Nanobody variants against a haloacid dehalogenase

Target, haloacid dehalogenase from Gammaproteobacteria: MRLIIFDIDGTLVSGASSEARFARFLWQQGALGLRQLAAFAWFTLRYLPRFGRHVMQKNKAYLSGHSERHIADLATRFVAEVLPEVLSPAVVERLRHHQQAGDRVVLLSGTPQFIADALAEALEVREAIGARCCTENGVFTAAPPRRHPYGPTKIDAAETLAAHAKLPLDEAVAFGDSINDAYLFRVVGEAIAVEPDRRLSREAVGAGWEIITGQASPMA

Starting nanobody, numbered sequentially along the chain: EVQLLESGGGEVQPGGSLRLSCAASGFTGSIKQMSWYRQAPGKQREWVSTITSYGRTKYAESVKGRFTISRDNAKNTLYLQMSSLRAEDTAVYYCAAFIMRSGPGVSRSDRLKEYWGQGTLVTVKP

Modelled complex:
Amino acid sequence: MRLIIFDIDGTLVSGASSEARFARFLWQQGALGLRQLAAFAWFTLRYLPRFGRHVMQKNKAYLSGHSERHIADLATRFVAEVLPEVLSPAVVERLRHHQQAGDRVVLLSGTPQFIADALAEALEVREAIGARCCTENGVFTAAPPRRHPYGPTKIDAAETLAAHAKLPLDEAVAFGDSINDAYLFRVVGEAIAVEPDRRLSREAVGAGWEIITGQASPMA
Amino acid sequence: EVQLLESGGGEVQPGGSLRLSCAASGFTGSIKQMSWYRQAPGKQREWVSTITSYGRTKYAESVKGRFTISRDNAKNTLYLQMSSLRAEDTAVYYCAAFIMRSGPGVSRSDRLKEYWGQGTLVTVKP
């Protein structure tokens, strides 16, 4: 039994990110009004000096003013209605193979926790760690996320998942697609790059990490 | 200061054997992946083999079955046993390690870094 860690965006979900697709879903539901747009713009101006090029990844202010319960309900619908069409068949097949082998499958992503949780439920995965967005009295605020697994902080999140599973992280298998996943890849037992970006591709060749496509190729 | 010190290089006849070592020192923390790379004159550096902290190994196809990577975690030392050496194995061999440092002044974003040795020359005579 090994810990098997899947990234969501670019790995399980192909094309546009799950968060970008969720924001579009919120727009279509009438949930992004002037308040959310203004909060999003304010965040960019307020936090650009602090986060630099990462400010957009930290910007969760489009959620501001929405109840946590309502967003979770919308995330459940989003995962059911939108995400099935964009899941990578080859990656889902690898996930199901590990589940059938009795391995402990978990999700680890920079996407908001409520999206990660909804996707984990749909894939019959017991645990997921995503970005923990700030709330006050059950309502989202415009503050930066309390936890955002990205780059080096994915190692901390993976250590938490390994501790919960009581499985060693250095024996784990990790699936990811971007250079931000390389931090995790360097500390796990087996690393699998899924249609990697240019920087991750270069490191995968130089480190001997497996590279796969998002298409179904179970024994090839 | 983190240091990776390779040793064991030299000249050998085709079909011969050599054992390379790489000792890591100068840090507080744990070593994660350790790898061997090589660079022949005029060529790009290429990956040879990797070993994880618990002993999982991977090999480039060009060396599979001839080279064996191992590590001694108590001594923080990486080894490469090279057998059935060929002229195309002539290169400078580099040790690399990802080291997760701990202690005061080590930020979360900088705790995992890759370190390289200076290399050791292996020459397989024609």

All structures and outcomes here are computed predictions, and none has been measured.

Variant 1. The starting nanobody is the first template, and the edit is phenylalanine 98 to serine in CDR3, where the ring rests against target Arg186. The predicted effect is strongly negative. No reliable pose emerges, probably because serine cannot replace the broad surface that a ring offers an arginine.

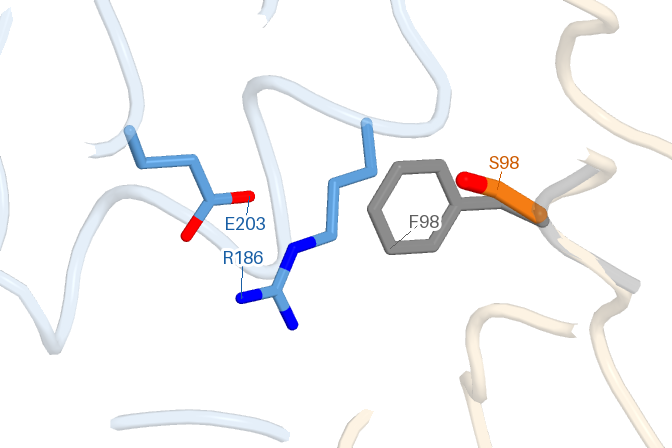
Phenylalanine 98 (gray) to serine (orange), overlaid on the template's pose, with target Arg186 and Glu203 (blue). Each close-up shows one of several predicted models, with close polar atoms joined by dashes; the description keeps to bonds found in a majority of the models.

Variant 2. In CDR2, threonine 50 to histidine replaces a residue that grazes target Ala207. This is predicted to weaken binding. The nanobody's placement becomes uncertain, and the ring may be too bulky for this spot.

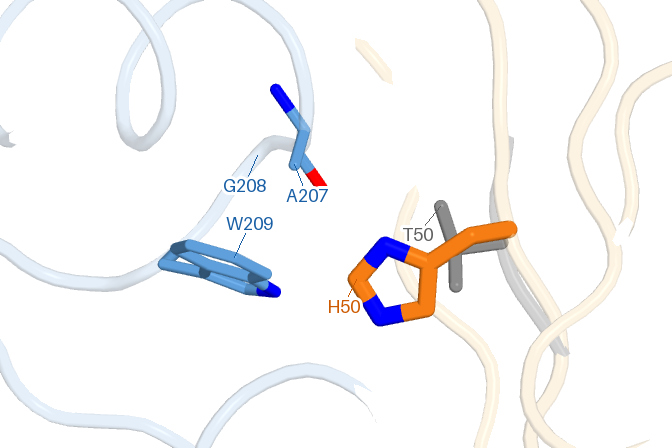
Threonine 50 to histidine, with target Ala207, Gly208 and Trp209.

Variant 3. The edit is arginine 108 to proline in CDR3. The arginine lies against target Thr153 and Asp156, forming a salt bridge with the latter. The predicted effect is positive, and this variant becomes the template. Pro108 only brushes target Pro152, Thr153 and Asp156, so contacts do not explain the gain. Proline may instead stiffen the loop in a suitable shape.

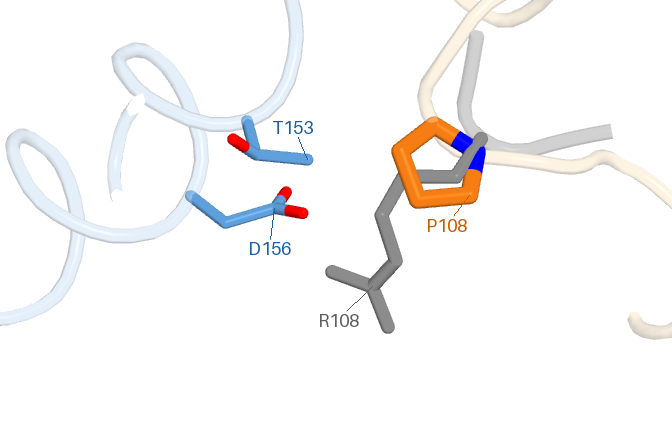
Arginine 108 to proline, with target Thr153 and Asp156.

Variant 4. Proline 108 to glutamine changes the same CDR3 position, now in light contact with target Pro152, Thr153 and Asp156. Binding is predicted to weaken, so proline stays. Gln108 packs against target Thr153 and Asp156 and hydrogen-bonds to the aspartate, which suggests that backbone restraint matters more here than added contacts.

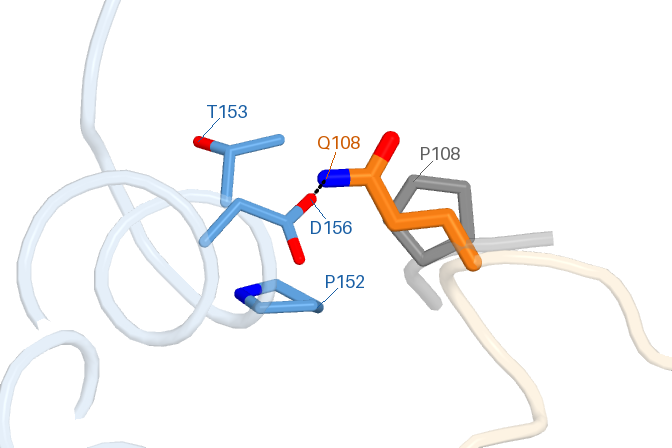
Proline 108 to glutamine, with target Pro152, Thr153 and Asp156.

Variant 5. Leucine 112 to tryptophan alters a CDR3 residue nestled against target Ile155, Arg186 and Val187, all in helices. The edit is predicted to weaken binding greatly. There is no dependable pose, and the large indole probably overfills this mostly nonpolar patch.

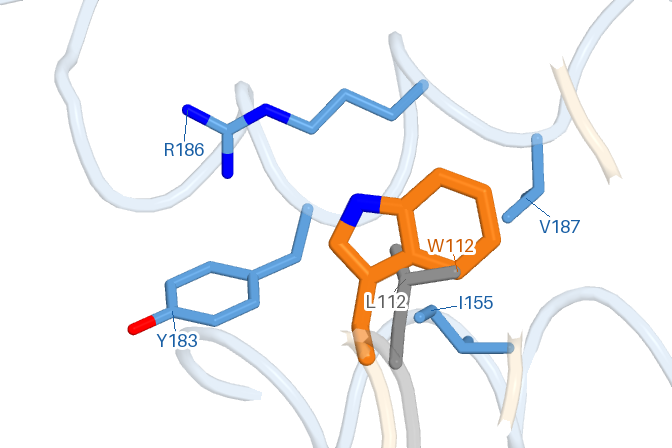
Leucine 112 to tryptophan, overlaid on the template's pose, with target Ile155, Tyr183, Arg186 and Val187.

Variant 6. Two edits come together: lysine 32 to valine in CDR1 and methionine 100 to leucine in CDR3. Both old residues touch target Val187, and the methionine also meets target Ile155. The predicted effect is strongly negative. The complex cannot be modelled reliably. Shorter side chains may cover the target's valine poorly, but neither edit can be blamed alone.

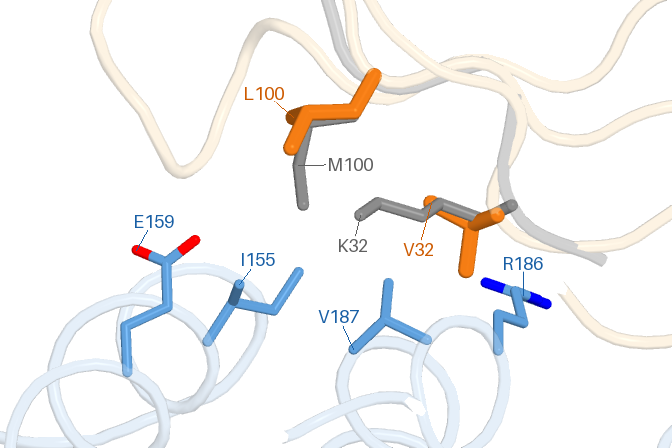
Lysine 32 to valine and methionine 100 to leucine, overlaid on the template's pose, near target Ile155 and Val187.

Variant 7. Leucine 112 to methionine changes the CDR3 contact with target Ile155, Arg186 and Val187. Binding is predicted to weaken sharply, and the pose is uncertain. Since methionine is also hydrophobic, the patch seems to need leucine's compact, branched shape.

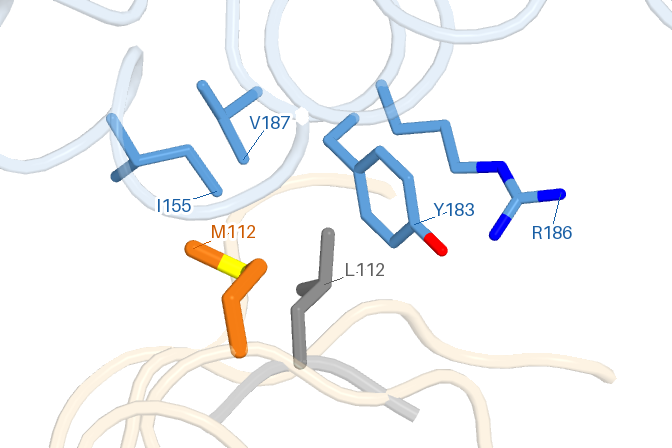
Leucine 112 to methionine, with target Ile155, Tyr183, Arg186 and Val187.

Variant 8. In CDR2, the edit is tyrosine 54 to glycine, where the ring lies on target loop residues Asp170 and Glu171. It is predicted to strengthen binding and joins the template. Gly54 makes a backbone-to-backbone hydrogen bond with target Asp170. Nanobody Gln33 gains a similar bond with target Arg186, and nanobody Thr52 bonds to the backbone of target Gly189. A small, flexible residue plausibly lets CDR2 settle closer.

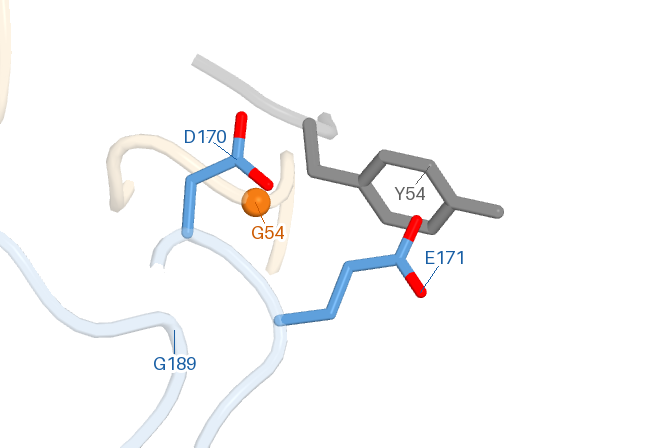
Tyrosine 54 to glycine, with target Asp170, Glu171 and Gly189.

Variant 9. Threonine 52 to leucine replaces the CDR2 residue that touches target Gly189 and hydrogen-bonds to its backbone. A large negative effect is predicted. No trustworthy pose results, perhaps because leucine lacks the hydroxyl and adds bulk close to the target's main chain.

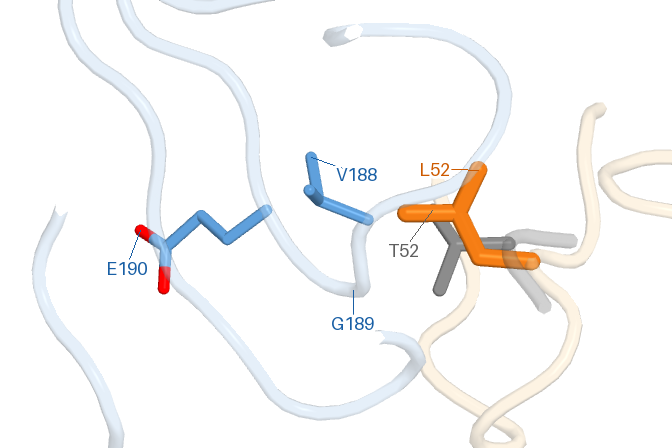
Threonine 52 to leucine, overlaid on the template's pose, with target Val188, Gly189 and Glu190.

Variant 10. The edit is threonine 50 to asparagine in CDR2. In this template, the threonine hydrogen-bonds to the backbone of target Ala207. The predicted effect is negative. Asn50 only skims that alanine, nanobody Trp47 loses its hydrogen bond to target Gly206, and nanobody Leu112 loses its packing against target Ile155. A larger residue here may shift how the nanobody sits.

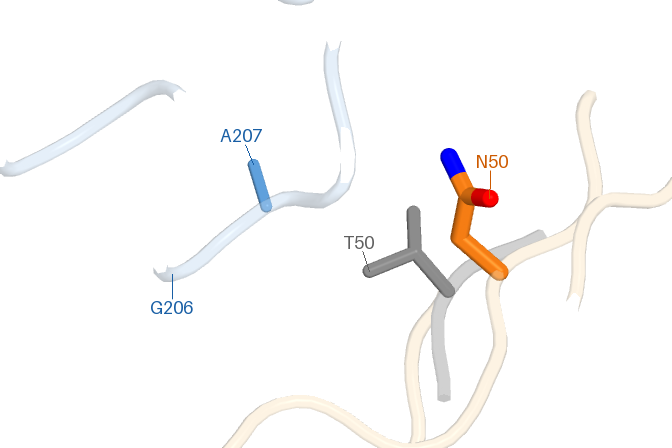
Threonine 50 to asparagine, with target Gly206 and Ala207.

Variant 11. CDR3 takes two edits, phenylalanine 98 to alanine and serine 109 to methionine. The ring leans on target Arg186, while the serine just reaches target Pro152. Together they are predicted to weaken binding greatly. The pose is unresolved. Loss of the ring would fit variant 1, though the methionine may contribute.

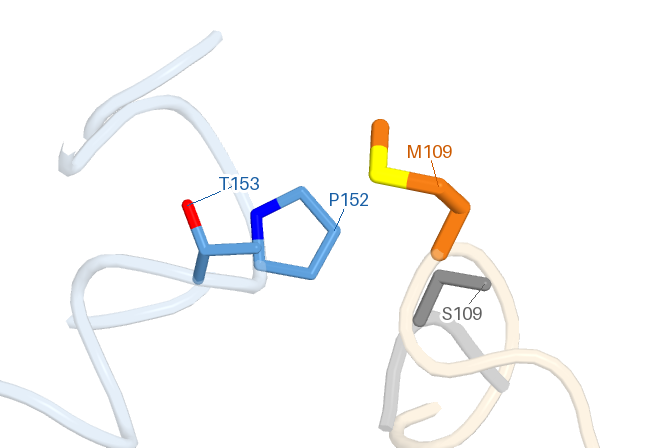
Serine 109 to methionine, with target Pro152 and Thr153.

Variant 12. Glutamine 33 to aspartate in CDR1 accompanies methionine 100 to leucine in CDR3. The glutamine packs against target Arg186, shares a backbone hydrogen bond with it and also bonds to target Trp209. The methionine touches target Ile155. The predicted effect is strongly negative. Asp33 forms a salt bridge with target Arg186, Leu100 keeps the isoleucine contact, and nanobody Lys58 and Pro108 gain contacts. However, nanobody Tyr37 loses its hydrogen bond to target Gly206, and nanobody Thr52 loses its hold on target Gly189. These losses may outweigh the gains, although the edits' effects cannot be separated.

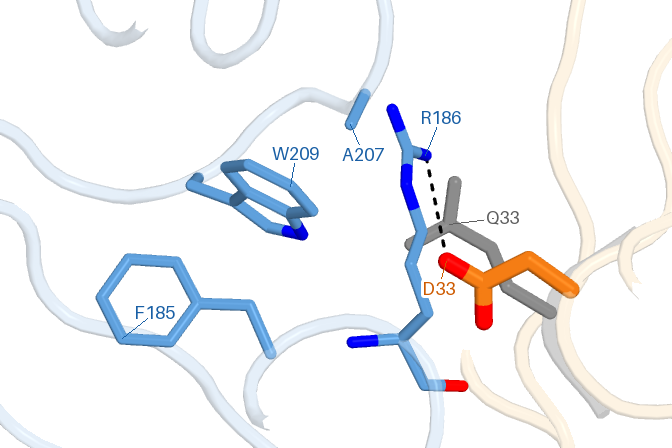
Glutamine 33 to aspartate, near target Arg186 and Trp209.

Variant 13. The edits are glutamine 33 to arginine in CDR1 and leucine 112 to valine in CDR3. The glutamine engages target Arg186 and Trp209, and the leucine now meets target Ile155, Tyr183, Arg186 and Val187. Binding is predicted to weaken severely, leaving no credible pose. The new arginine could repel target Arg186, valine could underfill the patch, or both.

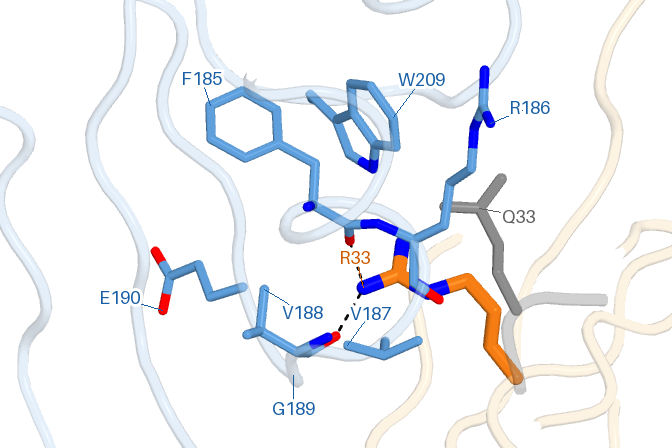
Glutamine 33 to arginine, near target Arg186, Glu190 and Trp209.

Variant 14. Phenylalanine 98 to glutamine and leucine 112 to arginine change two CDR3 residues touching target Arg186, the leucine also meeting target Ile155, Tyr183 and Val187. The pair has a large negative predicted effect. With placement uncertain, the likely reason is that polar side chains suit these packing positions poorly, though each edit's share is unknown.

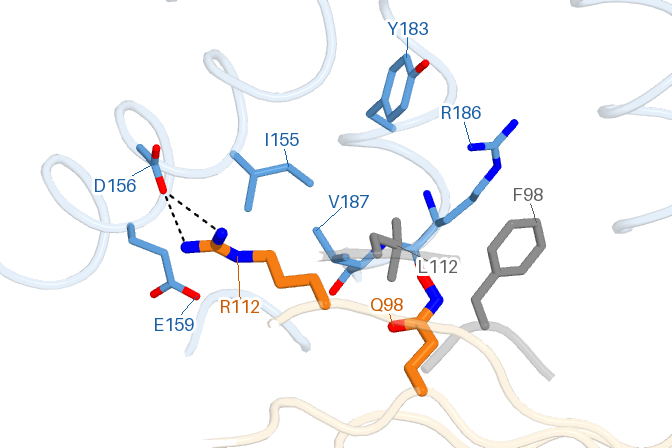
Phenylalanine 98 to glutamine and leucine 112 to arginine, near target Ile155, Tyr183, Arg186 and Val187.

Variant 15. Arginine 111 to glycine replaces a CDR3 residue that forms salt bridges with target Asp156 and Glu159. This is predicted to weaken binding greatly. No reliable pose remains, suggesting that charge pairing with this acidic helix anchors the loop. Glycine may also loosen the backbone.

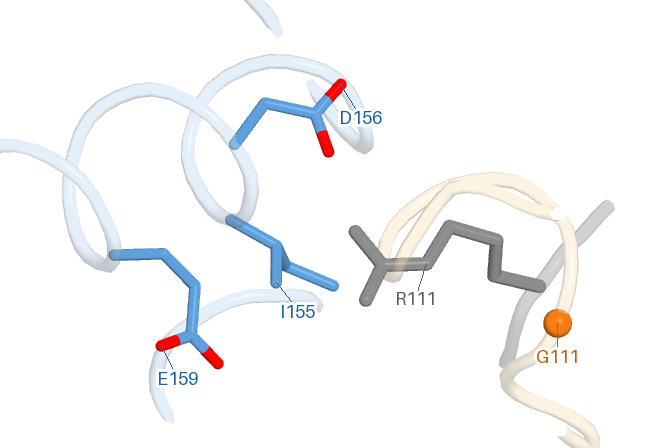
Arginine 111 to glycine, with target Ile155, Asp156 and Glu159.

Variant 16. Threonine 52 to proline in CDR2 comes with arginine 111 to glutamate in CDR3. The threonine bonds to target Gly189, and the arginine pairs with target Asp156 and Glu159. The predicted effect is strongly negative, and the arrangement is uncertain. Either edit could be responsible, since proline cannot donate a hydrogen bond and glutamate would face like charges.

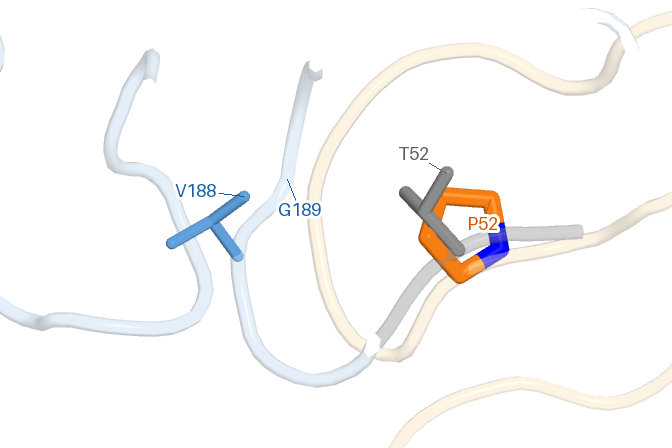
Threonine 52 to proline, overlaid on the template's pose, with target Val188 and Gly189.

Variant 17. Arginine 56 to glutamine in CDR2 comes with methionine 100 to leucine in CDR3. The arginine forms a salt bridge with target Glu190 and lies near target Arg2, while the methionine touches target Ile155. The pair is predicted to strengthen binding, and both edits enter the template. Gln56 rests against target Glu190, and Leu100 keeps the isoleucine contact. Target Asp170 gains a salt bridge with nanobody Lys32, plus a hydrogen bond and packing with nanobody Ser53. Relief of repulsion from target Arg2 is a plausible cause, but neither edit is tested alone.

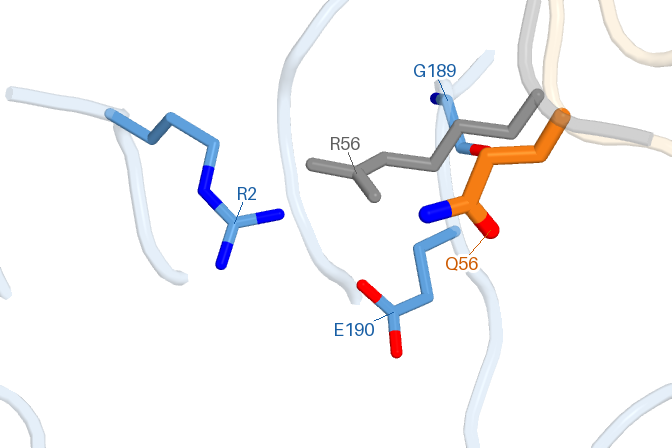
Arginine 56 to glutamine, with target Arg2, Gly189 and Glu190.

The best design overall is variant 17: EVQLLESGGGEVQPGGSLRLSCAASGFTGSIKQMSWYRQAPGKQREWVSTITSGGQTKYAESVKGRFTISRDNAKNTLYLQMSSLRAEDTAVYYCAAFILRSGPGVSPSDRLKEYWGQGTLVTVKP

It carries arginine 108 to proline, tyrosine 54 to glycine, arginine 56 to glutamine and methionine 100 to leucine. Together these are predicted to strengthen binding greatly over the start, with moderate confidence in the modelled interface.

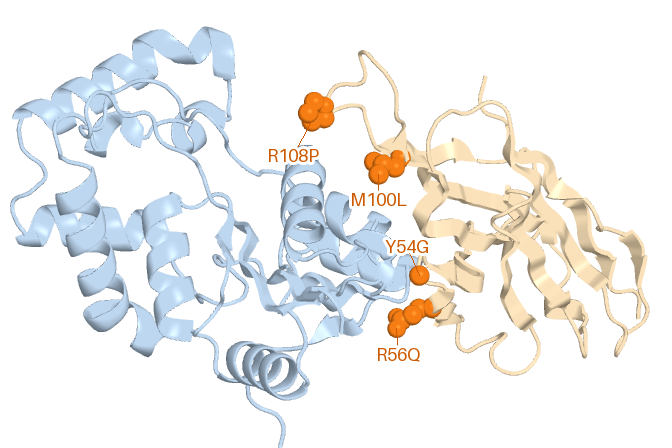
The final complex, with the target pale blue, the nanobody pale orange and side chains that differ from the start as orange spheres.

Against the target's helices, the predictions favor a binder with an aromatic ring at 98 for target Arg186, leucine at 112 for the patch around target Ile155 and Val187, and arginine at 111 for target Asp156 and Glu159. Either leucine or methionine at 100 reaches target Ile155. The binder's Gln33 links target Arg186 and Trp209, while its framework Tyr37 and Trp47 hold the backbone of target Gly206.

Along the target's loops, they favor small binder residues and hydrogen bonds to the main chain: threonine at 50 and 52 and glycine at 54, with Lys32 and Ser53 engaging target Asp170. Proline is preferred at binder position 108, and possibly a neutral residue at 56.

The predictions disfavor extra bulk at binder positions 50 and 52, loss of the ring at 98 or the positive charge at 111, and even a conservative replacement at 112. More contacts or a new salt bridge do not by themselves mean stronger predicted binding.